Biochemist: A lone tryptophan ends the chain of our target, small ribosomal subunit protein uS8 from Candidatus Woesebacteria, and sits in the site facing our helical, 94-residue minibinder.

The target sequence is: MTNYPIGDFLTRIRNAALARRHEVVVDSTNLIRLSAKALERAGFVQDVKEAKGKLSLAICYRRKKPIMLGIKLISKPGLRIYASADDIEARRGPETLLISTPKGVLVSKEAIKQRTGGEVLAKIW

The starting binder is: SRRLRRELRRLDREFKALYGRFQQFMADGNRDKAELDRLEDELDAIMDRLAPVILDLSRIAKETGIADAEAQDAADHLLMRIAAMKHQMEEYAQ

How do they meet?

Structural biologist: Binder helix 3 lies across that tryptophan, W125, and the target's L69 and P94. Helix 2 covers target L18 and brings acidic side chains toward target R20 and K65. Every structure and effect here is a computed prediction, unconfirmed by experiment. Each trial makes swaps in the binder and is compared with the parent sequence, the best design up to that point.

Biochemist: What does D48E+K86G do?

Structural biologist: It is expected to leave affinity about the same. On helix 2, D48 forms salt bridges with target R20 and K65. The longer E48 keeps only the one to R20, but binder D44 picks up K65, which may compensate. On helix 3, glycine gives up only a glancing contact with target L69.

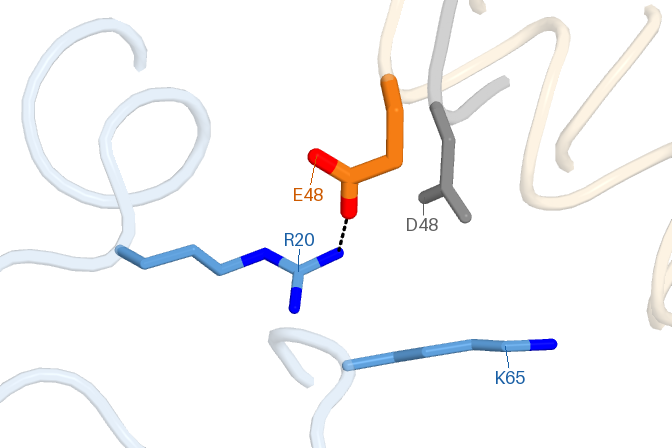
D48E is shown with target R20 and K65, the old side chain in gray, the new one in orange and target residues in blue. Each close-up shows one of several predicted models, with close polar atoms joined by dashes; a bond that most other predictions lack is treated as absent in the text.

Biochemist: And S58Q+A83K?

Structural biologist: That pair is expected to reduce affinity. In the parent sequence, S58 hydrogen-bonds to target N15 and A83 rests against target W125. The variant cannot be placed reliably, so its contacts are unknown. Lysine may crowd the tryptophan, though either swap could be responsible.

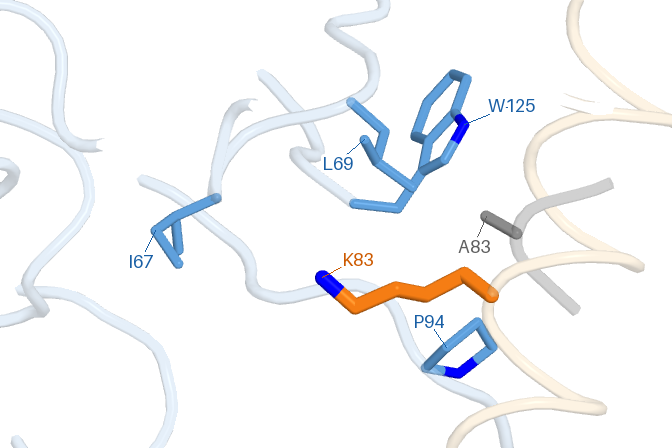
A83K is shown with target I67, L69, P94 and W125.

Biochemist: What about D76F+E90A, both on helix 3?

Structural biologist: Reduced affinity is expected, and no dependable binding arrangement emerges. Binder D76 has a salt bridge to target R14 that phenylalanine cannot make, whereas E90 only grazes target R62. I suspect the lost polar partner for R14 matters more.

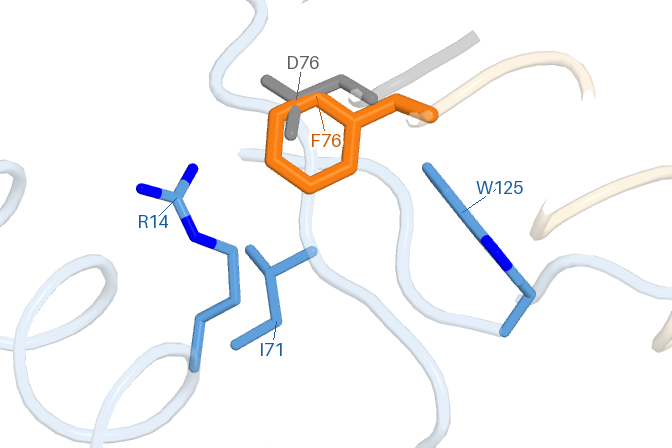
D76F appears with target R14, I71 and W125.

Biochemist: How does L55R+A84L fare?

Structural biologist: These swaps are expected to reduce affinity. Binder L55 nestles among target N15, L18 and A19, while A84 meets target P94. The new complex is too uncertain to read. A charge in a largely nonpolar patch could be costly, as could extra bulk against the proline.

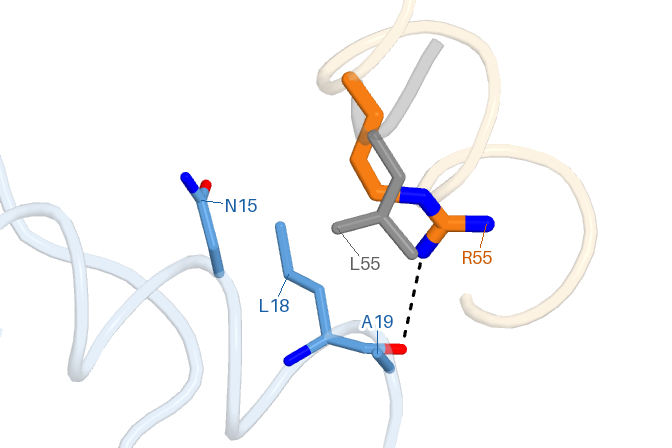
L55R is drawn with target N15, L18 and A19.

Biochemist: What comes of D44W+D76Y?

Structural biologist: Predicted affinity hardly moves. On helix 2, D44 touches target K65, and W44 extends that to P66 and L69, but binder M47 loses its own contact with L69. Y76 trades the salt bridge with target R14 for a hydrogen bond and packing. Its hydroxyl may supply what phenylalanine lacks, although the accompanying swaps differ.

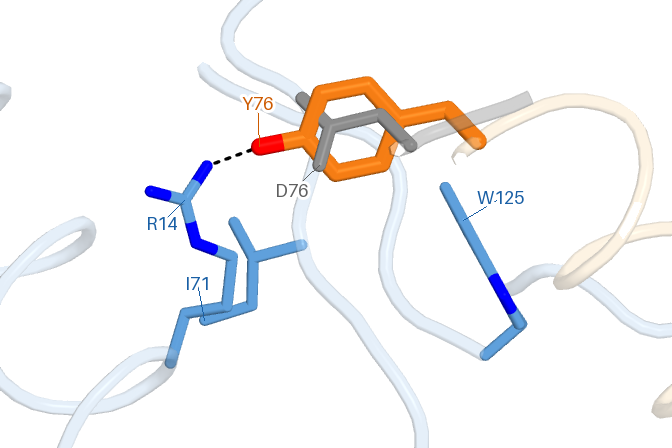
D76Y is shown with target R14, I71 and W125.

Biochemist: And H87R?

Structural biologist: No real change in affinity is expected. H87, on helix 3, has no consistent partner, whereas arginine lies against target P94 and hydrogen-bonds to its backbone. The contacts don't explain why that brings no gain.

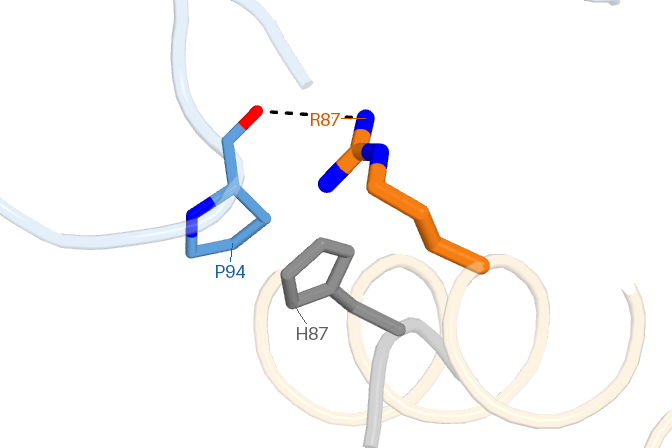
H87R appears with target P94.

Biochemist: What happens with E70A+E90A?

Structural biologist: Affinity is expected to hold steady. Binder position 70 makes no lasting contact either way, and A90 loses only a faint touch on target R62. Since E90A is tolerated here, D76F becomes the likelier cause of the earlier loss.

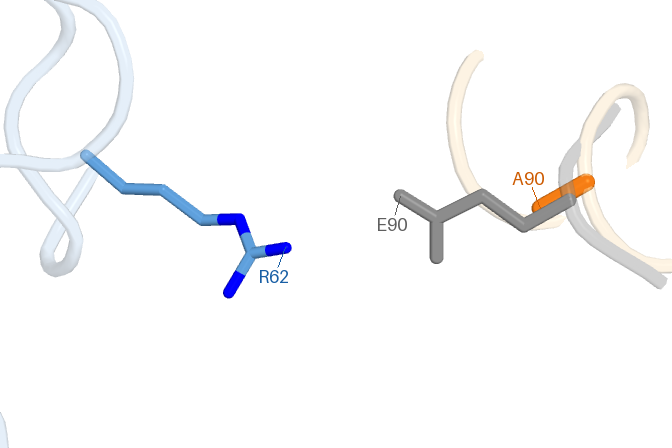
E90A is drawn with target R62.

Biochemist: What does K86Y do?

Structural biologist: It is expected to enhance affinity, and it joins the parent sequence. The lysine on helix 3 merely brushes target L69, while tyrosine packs against both L69 and K65. A neutral ring plausibly suits the leucine and the hydrocarbon stem of K65, and the swap removes a positive charge beside a basic loop. The neighbours adjust too: binder E40 gains a salt bridge to target K65, while D44 and D48 lose their contacts with it and M47 leaves target L69.

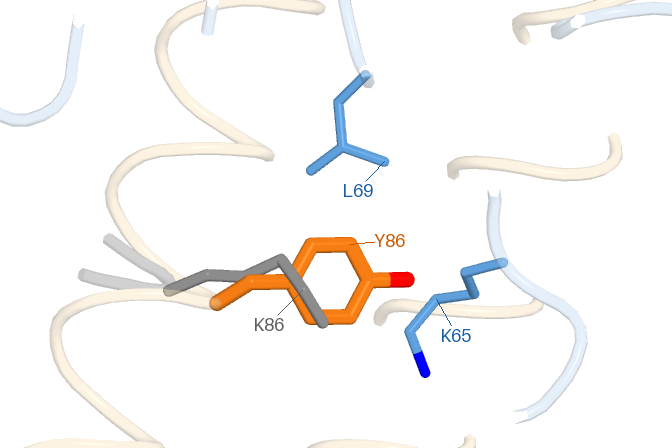
K86Y is shown with target K65 and L69.

Biochemist: How about A74F+H77Y?

Structural biologist: Expected affinity is essentially unchanged. Neither helix 3 position engages the target steadily, before or after, so the added rings apparently have nothing to rest on.

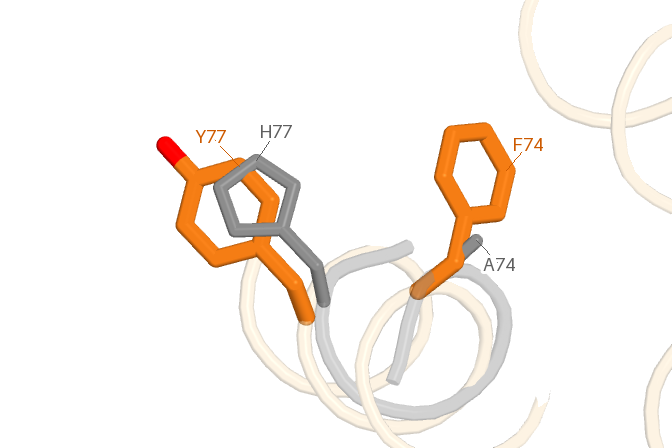
A74F+H77Y is shown with no target residue near enough to draw.

Biochemist: And I54L+Y86E?

Structural biologist: The expectation is reduced affinity. On helix 2, L54 contacts target L18 just as isoleucine does. E86 forms a salt bridge with target K65, and binder D44 returns to that lysine, but the ring's packing on target K65 and L69 is gone. This suggests that packing is worth more than a charge pair at 86, though I54L may contribute.

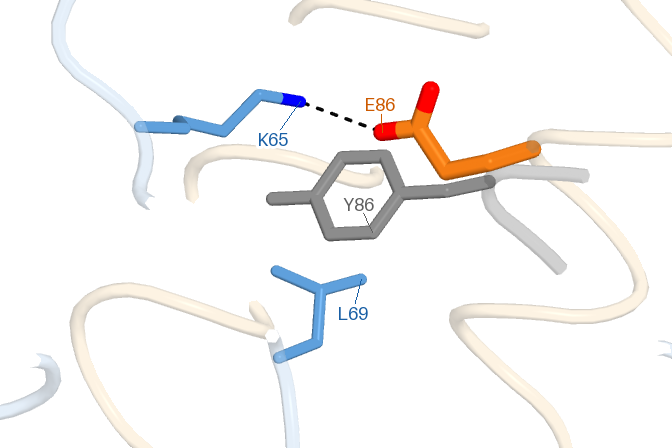
Y86E appears with target K65 and L69.

Biochemist: What follows from D44E+M80R?

Structural biologist: Together they are expected to reduce affinity. Binder position 44 just shifts a marginal contact from target K65 to R63. On helix 3, R80 keeps methionine's contact with target W125 and adds a salt bridge to target E95, so the contacts don't account for the loss. Partly burying a charge is one possible cost.

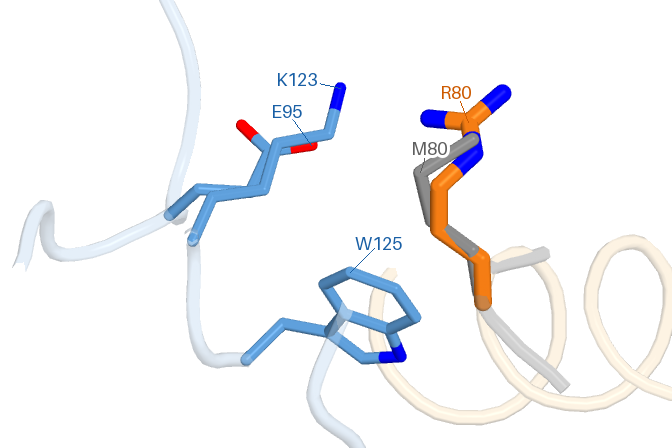
M80R is drawn with target E95, K123 and W125.

Biochemist: What about E40D+P52R, on helix 2?

Structural biologist: They are predicted to make little difference to affinity. Binder E40 pairs with target R63 and K65, and the shorter aspartate keeps only K65. Position 52 has no stable target contact as either residue. One salt bridge from position 40 may be enough.

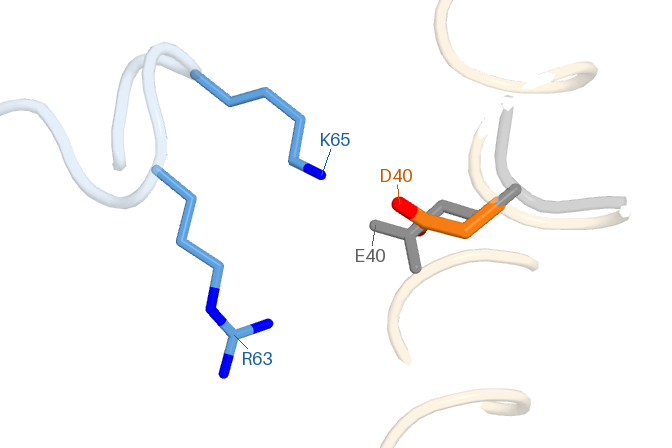
E40D is shown with target R63 and K65.

Biochemist: And L55W+Y86E?

Structural biologist: This combination is expected to reduce affinity sharply, with no trustworthy placement of the binder. It removes the binder's ring from target K65 and L69, and puts a much larger side chain where L55 fits against target N15, L18 and A19. The drop exceeds that of I54L+Y86E, which hints that tryptophan is too big for position 55.

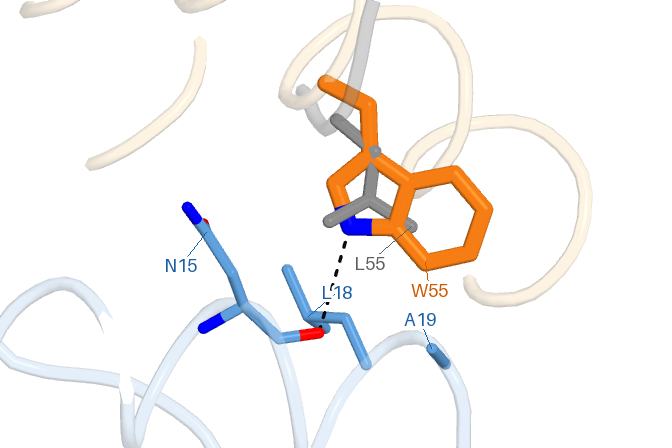
L55W appears with target N15, L18 and A19.

Biochemist: How does D44Q+M80Y compare?

Structural biologist: It comes out about level in predicted affinity. Like methionine, Y80 lies on target W125, and it adds packing on P94 and a hydrogen bond to E95. Q44 only skims the target, much as D44 does. Binder M47 regains target L69, but salt bridges from binder E40 to target K65 and binder D73 to target K72 disappear. Gains and losses may cancel.

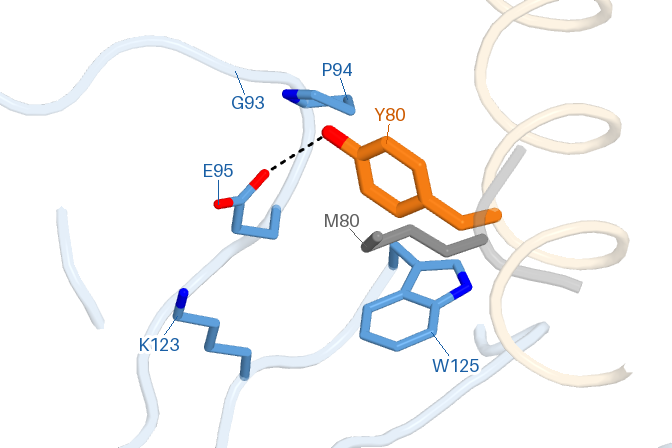
M80Y is drawn with target G93, P94, E95, K123 and W125.

Biochemist: What does L79S+H87R do?

Structural biologist: It is expected to enhance affinity greatly, and both swaps enter the parent sequence. On helix 3, L79 leans on target L69, whereas the small serine hydrogen-bonds to target W125, presumably at the ring's NH. H87 scarcely reaches target P94, while R87 packs there and bonds to its backbone. Elsewhere, binder D41 and D44 gain salt bridges to target R63, and D44 settles against K65. The binder loses its bridges from E40 to target K65 and from D76 to target R14, along with Y86's packing on K65.

Biochemist: Given the earlier H87R trial, is the serine responsible?

Structural biologist: It probably matters, but that trial lacks Y86, and L79S never appears alone. A smaller residue at 79 may let the helices settle differently, with the swaps working together.

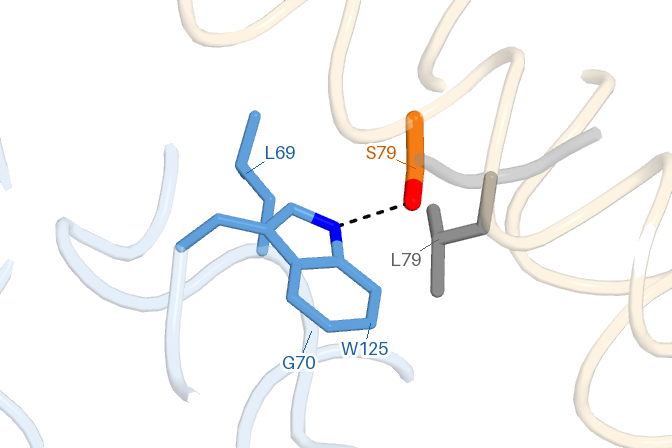
L79S is shown with target L69, G70 and W125.

Biochemist: What about I54W+S58K?

Structural biologist: A large reduction in affinity is expected. W54 keeps isoleucine's contact with target L18 and also reaches R14, but binder L55 comes away from target N15 and A19. S58 lightly touches target R14 and N15, whereas K58 puts a positive charge close to that arginine. Crowding and repulsion are both plausible, and this trial cannot separate them.

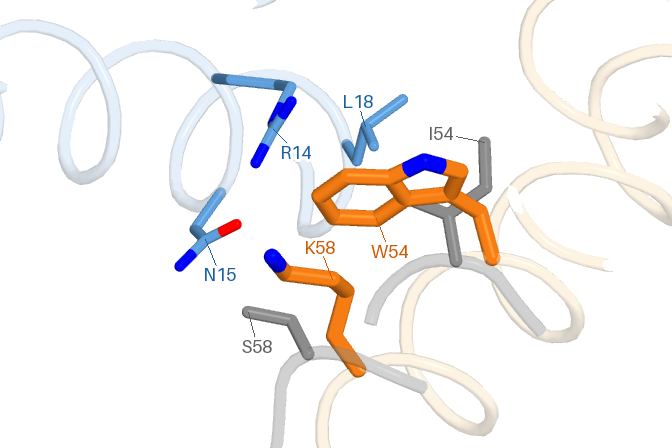
I54W+S58K appears with target R14, N15 and L18.

Biochemist: And E90D?

Structural biologist: Affinity is expected to stay where it is. Binder D90 turns glutamate's faint contact with target R62 into a salt bridge. Such a pair may add little at the rim of an interface, where water competes for both charges.

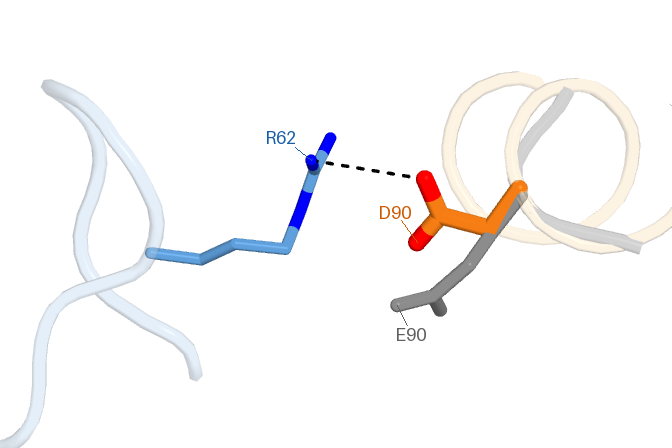
E90D is drawn with target R62.

Biochemist: How does I54V fare?

Structural biologist: The swap is about neutral for predicted affinity. Valine retains the packing on target L18 and also contacts R14, so a slightly smaller branched side chain seems to serve equally well.

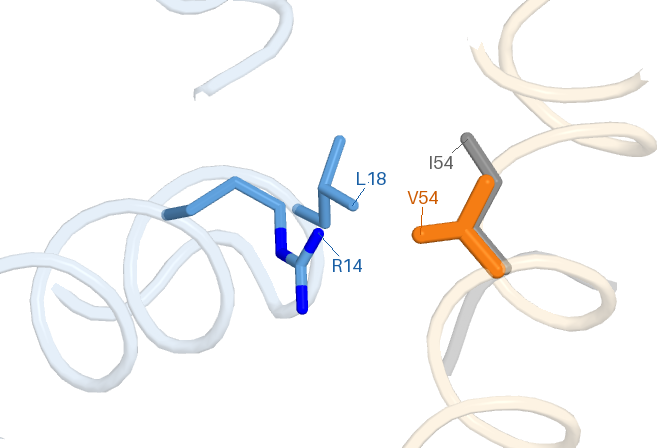
I54V is shown with target R14 and L18.

Biochemist: What comes of D41E+E90W?

Structural biologist: No appreciable shift in affinity is expected. Binder E41 loses aspartate's salt bridge to target R63, while W90 lies against target R62, which glutamate hardly reaches. The effects could offset each other, or both could be small.

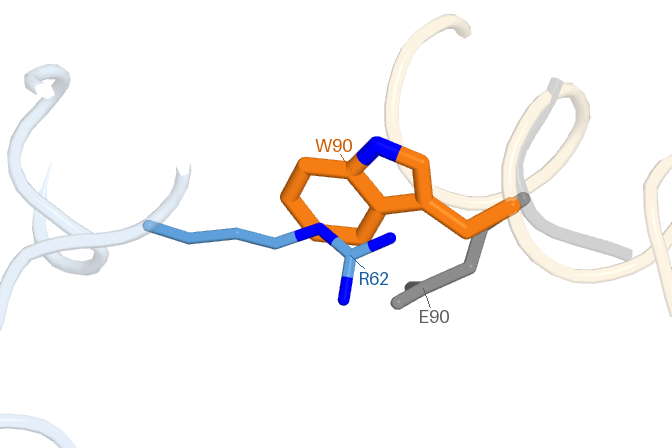
E90W appears with target R62.

Biochemist: Which design is best overall?

Structural biologist: The one carrying L79S+K86Y+H87R, which together are expected to enhance affinity greatly over the start.

Its sequence is: SRRLRRELRRLDREFKALYGRFQQFMADGNRDKAELDRLEDELDAIMDRLAPVILDLSRIAKETGIADAEAQDAADHLSMRIAAMYRQMEEYAQ

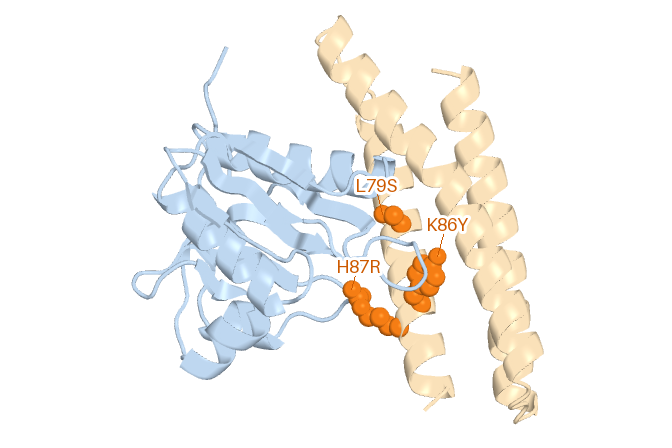
The whole final complex is shown with the target in pale blue, the binder in pale orange and side chains that differ from the start as orange spheres.

Biochemist: So what does this target want from a binder?

Structural biologist: The predictions favor a close fit around target W125, with binder M80 and A83 against it and a small hydrogen-bonding serine at 79. That serine is favored in combination with arginine at 87, which joins A84 at target P94. Tyrosine at 86, on target L69, is the one gain traced to a single swap.

On helix 2, they favor moderate aliphatic side chains over target L18: A51, isoleucine or valine at 54, and L55. Acids at binder 40, 41, 44 and 48 complement target R20, R62, R63 and K65, although individual salt bridges seem exchangeable. Position 76 appears to prefer a side chain with a polar group, while the swaps at 52, 70, 74, 77 and 90 offer little.

The cautions are less certain, because each comes from paired swaps. The predictions disfavor tryptophan at binder 54 or 55, positive charge at 55, 58, 80 or 83, extra bulk at 83 or 84, and trading the ring at 86 for an acid.